# Side-chain substitutions in a minibinder against a Streptomyces cyclic nucleotide-binding protein

The starting design is a 90-residue helical minibinder that lays its first helix across a largely hydrophobic surface of the target, a cyclic nucleotide-binding domain-containing protein from Streptomyces.

Target: MTGWPLLLDTLPQVQRDRLFTLADERDFRAGSTLFDEGGVADRFWLIRSGEVALDVYVPGRRAQVVETLGPRQQLGWSWIFPPYRWHLGARALGPVRTWEFPAAEVRELCMADTELGYELMLRCAALIADRLQATRLRLLDLYTPQGSVPS

Starting design: SNIYFQYFIAFLRFLIKIIKKRAKKSDGSGSEEAKKLIEVLVLVAVKFAEESGGDDDFTKEVFQFVKDVAKDSGNDELFKFVEKVFEKRS

Binder Tyr4 hydrogen-bonds to target Glu67 and Arg131, while binder Tyr7, Phe8, Phe11 and Phe14 cover the surface around target Ile80, Met121 and Ile128. All structures and outcomes here are computed, and none is confirmed by experiment. Each variant is built on the best design so far, called the reference, and compared with it.

## Phe8Leu and Arg22Asn

Leucine in place of Phe8, with asparagine in place of Arg22, is strongly disfavored by the calculation. Leucine keeps target Ala125 and Ile128 but loses Ala129, Leu132 and Leu139, and the binder shifts. Asn22 gains a hydrogen bond to target Thr114, though either substitution could be responsible for the loss.

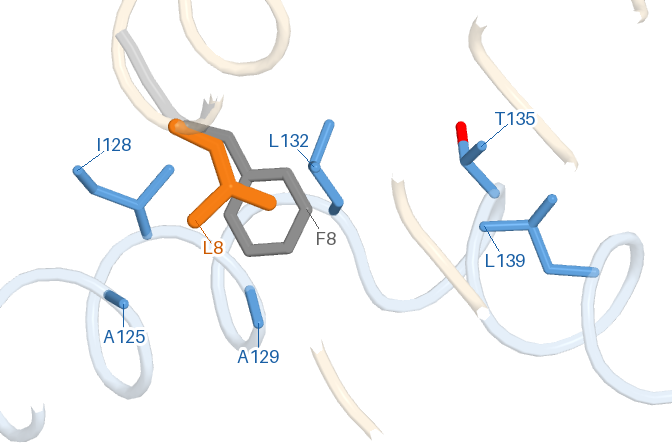
Leucine in place of Phe8 near target Ala125, Ile128 and Leu132, with the old side chain gray, the new one orange and target residues blue. Here and below, any dashes link polar atoms that lie close in one sampled model; the text goes by what most predictions agree on, which may be fewer bonds.

## Arg22Tyr

Tyrosine in place of Arg22 is heavily disfavored. The arginine rests against target Thr114, whereas the variant cannot be placed reliably, so its contacts offer no explanation.

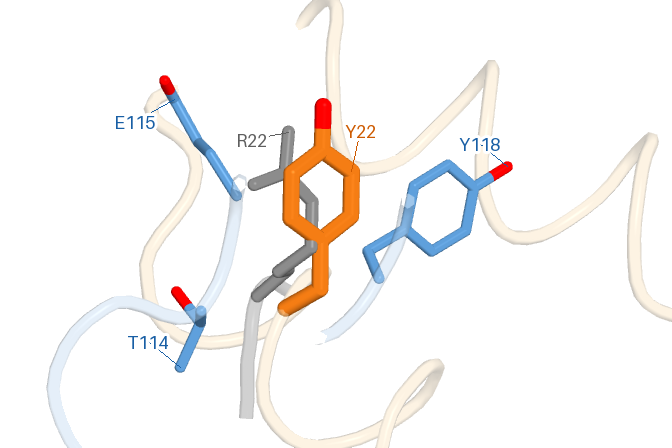
Tyrosine in place of Arg22, with target Thr114, Glu115 and Tyr118.

## Ala10Gly and Val40Lys

The calculation favors glycine in place of Ala10 together with lysine in place of Val40, and this becomes the reference. Both positions loosen their contacts, the first with target Ile80 and Phe81, the second with Leu142. Elsewhere, binder Tyr4, Tyr7 and Leu37 gain packing against target Glu67, His87 and Tyr118, respectively, while other contacts disappear. A subtle reseating may explain the gain, but neither substitution can be credited alone.

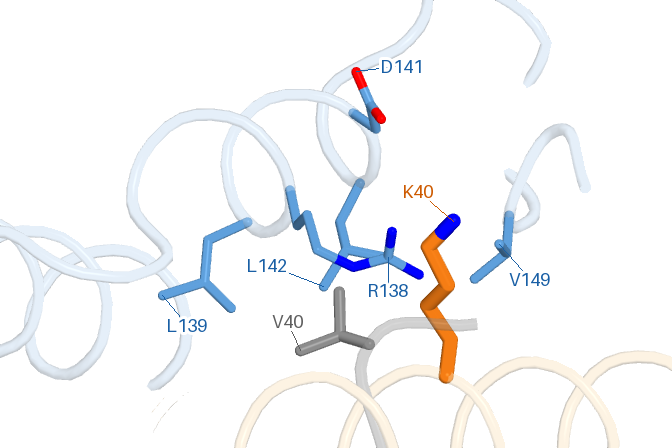
Lysine in place of Val40, near target Leu139 and Leu142.

## Leu12Ile, Val44Ile and Phe48Leu

Isoleucine in place of both Leu12 and Val44, plus leucine in place of Phe48, is about neutral, so the reference stays. Ile12 sits more firmly on target Ala125, Ile44 retains target Leu139, and Leu48 keeps target Leu132 but loses Ala134. These conservative exchanges may roughly balance.

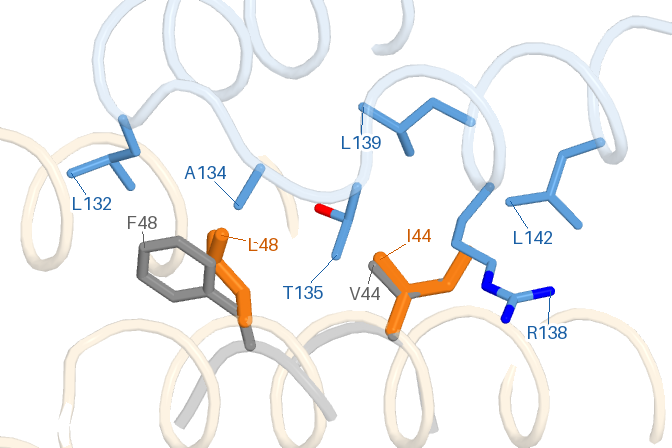
Leucine in place of Phe48 and isoleucine in place of Val44, near target Leu132, Ala134 and Leu139.

## Ser52Lys

Lysine in place of Ser52 makes little difference and is not kept. Serine has no consistent partner, while the longer lysine hydrogen-bonds to the backbone of target Leu132. The bond may only repay the cost of restraining a flexible side chain.

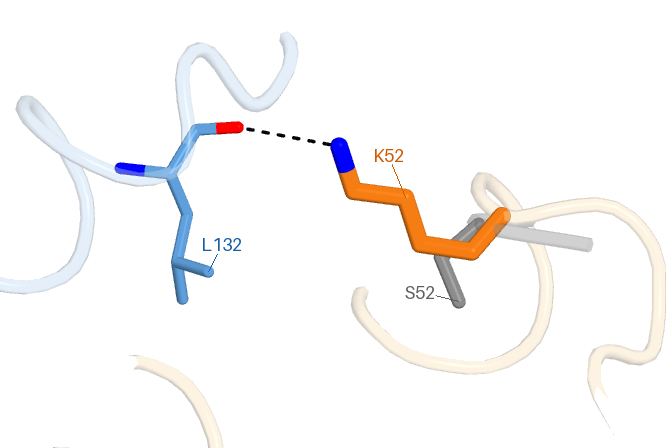
Lysine in place of Ser52, beside target Leu132.

## Ile3Tyr, Ile19Tyr and Lys40Trp

With tyrosine in place of both Ile3 and Ile19, and tryptophan in place of Lys40, the variant is strongly disfavored. Tyr3 adds contact with target Leu88, but position 19 loses target Tyr118, and Trp40 merely grazes target Ala126. The bulky rings may fit these edge positions poorly.

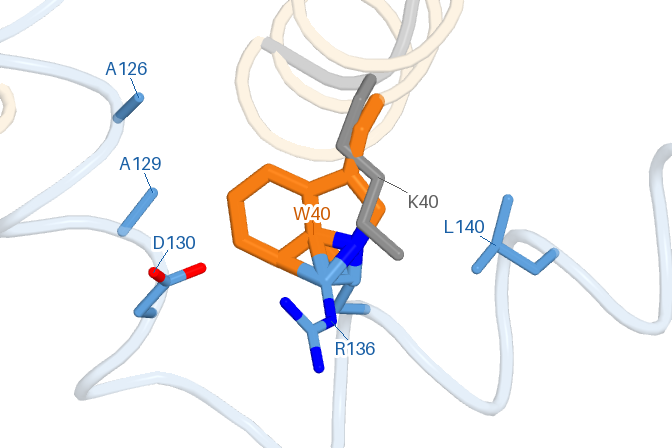
Tryptophan in place of Lys40 near target Ala126 and Ala129, with the old binder overlaid on the new pose.

## Gly10Met, Phe11Trp and Phe14Trp

Methionine in place of Gly10, with tryptophan in place of both Phe11 and Phe14, is disfavored by a wide margin. Trp11 keeps its predecessor's partners and adds a hydrogen bond to the backbone of target Trp77. Met10 meets target Phe81 as binder Tyr7 loses it, and Trp14 gives up target Cys110. Enlarging three neighbors together plausibly crowds the interface.

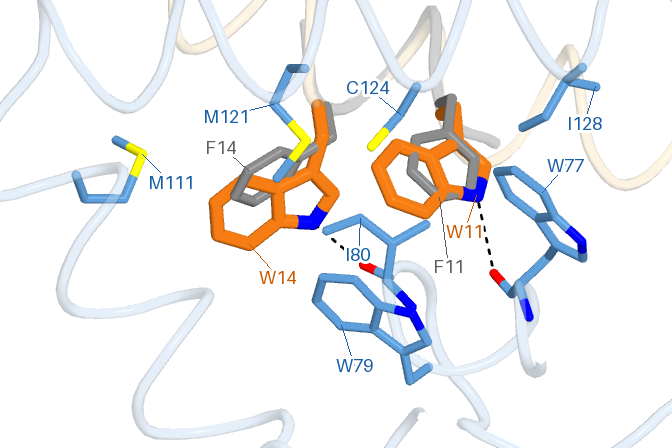
Tryptophan in place of Phe11 and Phe14, with target Trp77, Ile80 and Met121.

## Val44Glu

Glutamate in place of Val44 is essentially neutral and is not carried forward. Contact with target Leu139 disappears, while the first helix gains a little packing. Since isoleucine is also tolerated here, this position probably contributes little.

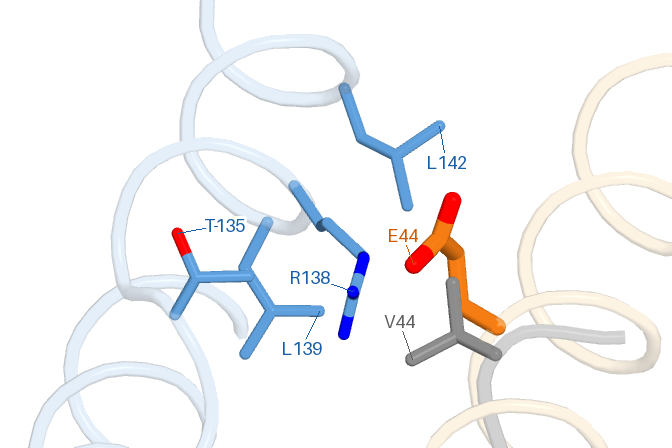
Glutamate in place of Val44, near target Arg138 and Leu139.

## Phe11Val

Valine in place of Phe11 is favored and joins the reference. It gives up target Trp77, Trp79 and Cys124, keeps Ile80, Met121 and Ile128, and adds Ala125. Binder Arg22 also regains target Thr114. The smaller side chain may let the helix settle more comfortably, even though it touches less.

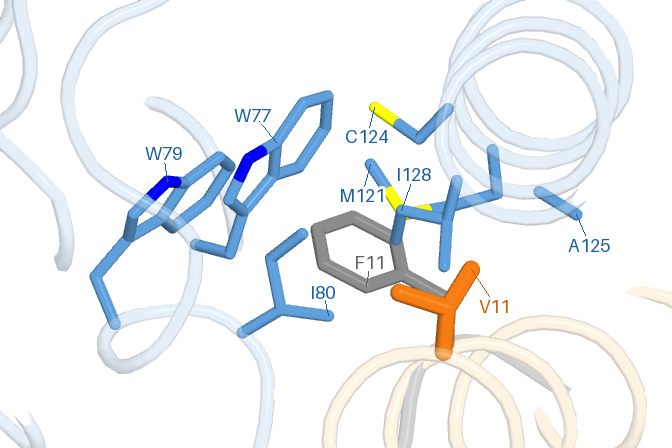
Valine in place of Phe11, among target Trp77, Ile80, Met121 and Ala125.

## Arg22Glu and Glu51Leu

The calculation strongly disfavors glutamate in place of Arg22 combined with leucine in place of Glu51. Salt bridges from binder Arg22 to target Glu115 and from binder Glu51 to target Arg136 are lost. New hydrogen bonds and a bridge from binder Lys40 to target Glu119 apparently cannot compensate. Repulsion between binder Glu22 and target Glu115 may contribute.

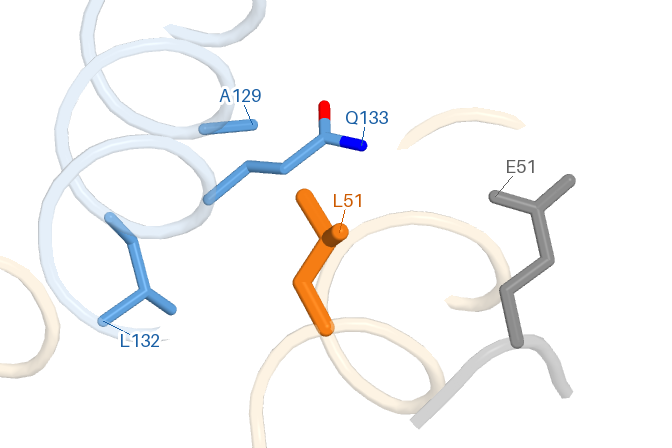
Leucine in place of Glu51 near target Ala129 and Gln133, with the old binder overlaid on the new pose.

## Tyr4Asp, Phe8Leu and Ser52Lys

Aspartate in place of Tyr4, leucine in place of Phe8 and lysine in place of Ser52 are disfavored together. Asp4 forms a salt bridge with target Arg131 but loses the tyrosine's hydrogen bond to Glu67 and its packing against Ile128. Leu8 loses target Ile128 and Ala129, and Lys52 only brushes target Leu132. Reduced aromatic coverage is the likely cost.

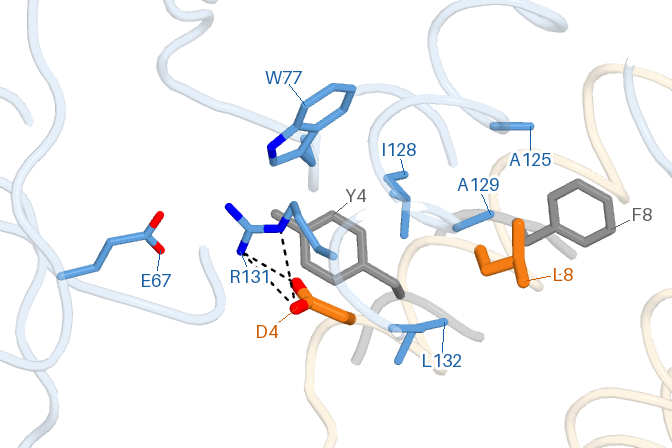
Aspartate in place of Tyr4 and leucine in place of Phe8, with target Glu67, Ile128 and Arg131.

## Ile3Ser and Phe5Ala

Serine in place of Ile3 and alanine in place of Phe5 come out about level with the reference, which stands. Their respective contacts with target His87 and Leu132 become marginal, suggesting that this peripheral packing is dispensable.

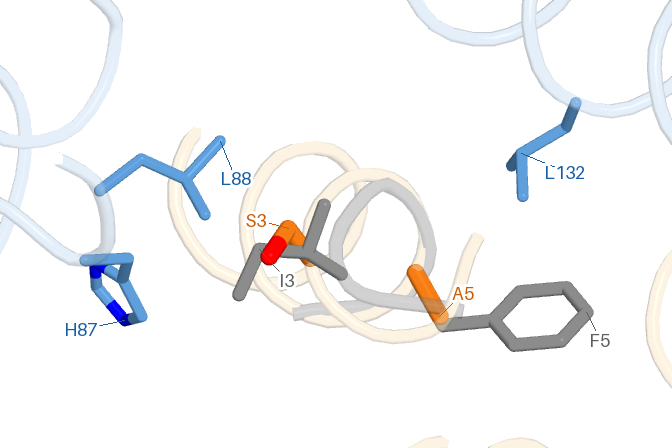
Serine in place of Ile3 and alanine in place of Phe5, near target His87, Leu88 and Leu132.

## Val11Phe, Lys17Met and Lys25Asn

A variant with phenylalanine in place of Val11, methionine in place of Lys17 and asparagine in place of Lys25 is disfavored. The ring recovers its old contacts, so the result fits the earlier preference for valine. However, position 17 also loosens from target Met111, and position 25 loses its hydrogen bond to the backbone of target Ala112.

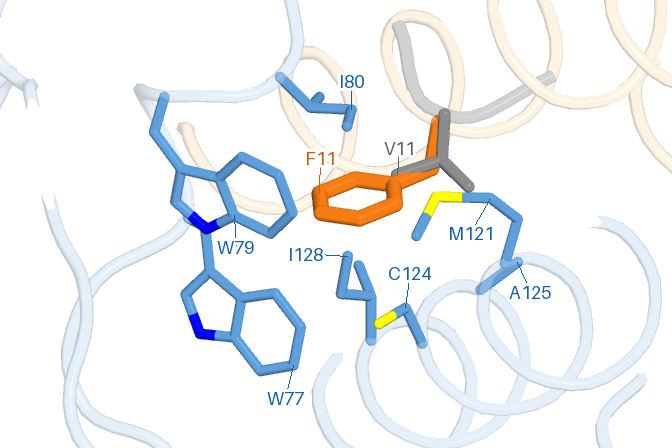
Phenylalanine in place of Val11, among target Trp77, Trp79 and Cys124.

## Phe5Gln, Val11Thr and Ala34Leu

The calculation disfavors glutamine in place of Phe5, threonine in place of Val11 and leucine in place of Ala34 as a set. Gln5 still meets target Leu132, and position 34 stays off the interface. Threonine resembles valine in shape but trades target Met121 for Cys124, and burying its hydroxyl among nonpolar neighbors may be costly.

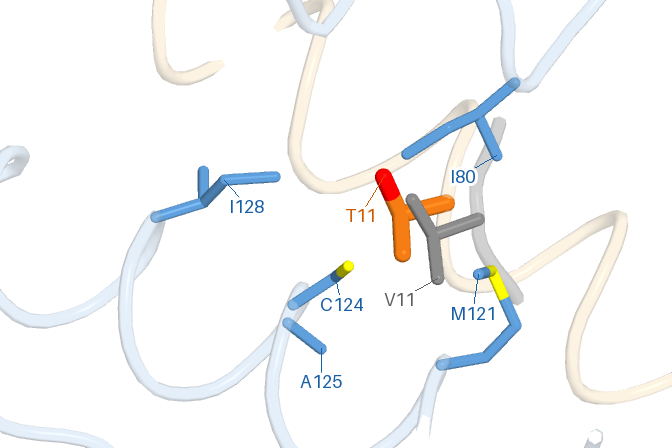
Threonine in place of Val11, with target Ile80, Met121 and Cys124.

## Ser52Lys, Ser73Ile and Asp76Lys

Lysine in place of both Ser52 and Asp76, with isoleucine in place of Ser73, is favored and becomes the reference. Unlike serine, Lys52 hydrogen-bonds to the backbone of target Leu132 and lies against Leu132 and Ala134. Binder positions 73 and 76 have no lasting target contact before or after. Because Lys52 alone is neutral in an earlier reference, the gain may depend on these distant substitutions or on Val11.

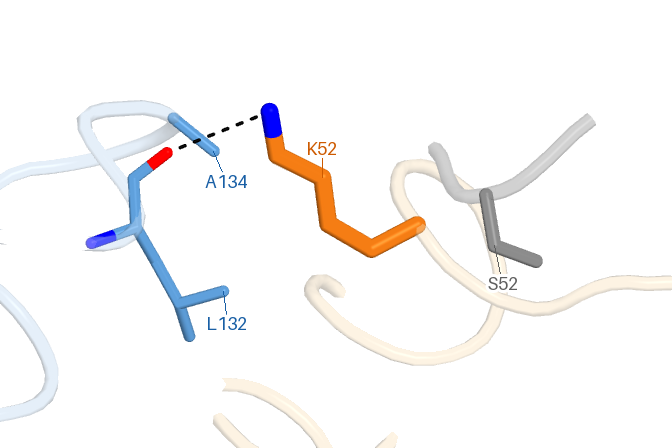
Lysine in place of Ser52 beside target Leu132 and Ala134, with the old binder overlaid on the new pose.

## The resulting design

The best design overall carries Gly10, Val11, Lys40, Lys52, Ile73 and Lys76. It is strongly favored over the start, and its interface is predicted with confidence.

Final design: SNIYFQYFIGVLRFLIKIIKKRAKKSDGSGSEEAKKLIEKLVLVAVKFAEEKGGDDDFTKEVFQFVKDVAKDIGNKELFKFVEKVFEKRS

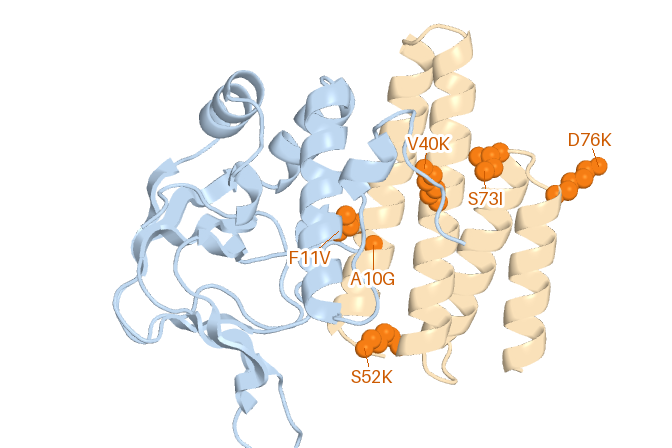
The final complex, with the target pale blue, the binder pale orange and substituted side chains as orange spheres.

## What this target wants from a binder

The predictions favor a hydrophobic first helix with polar contacts at both ends. At one end they favor aromatics at binder positions 4 and 8, covering target Ile128, with the Tyr4 hydroxyl reaching target Glu67. Binder Tyr7, Phe14, Leu15 and Ile18 continue the nonpolar face, though none is tested alone. At position 11, small, nonpolar valine is preferred to phenylalanine.

At the other end, binder Lys21 and Lys25 bond to the target backbone and Arg22 pairs with target Glu115. Every variant replacing that arginine is strongly disfavored. On the second helix, Phe48 and Lys52 cover target Leu132 and Ala134. Binder positions 3, 5 and 44 appear tolerant.

The predictions, mostly from combined substitutions, argue against shrinking Tyr4 or Phe8, putting bulk or polarity at position 11, adding several large rings together, and giving up the salt bridges of Arg22 and Glu51.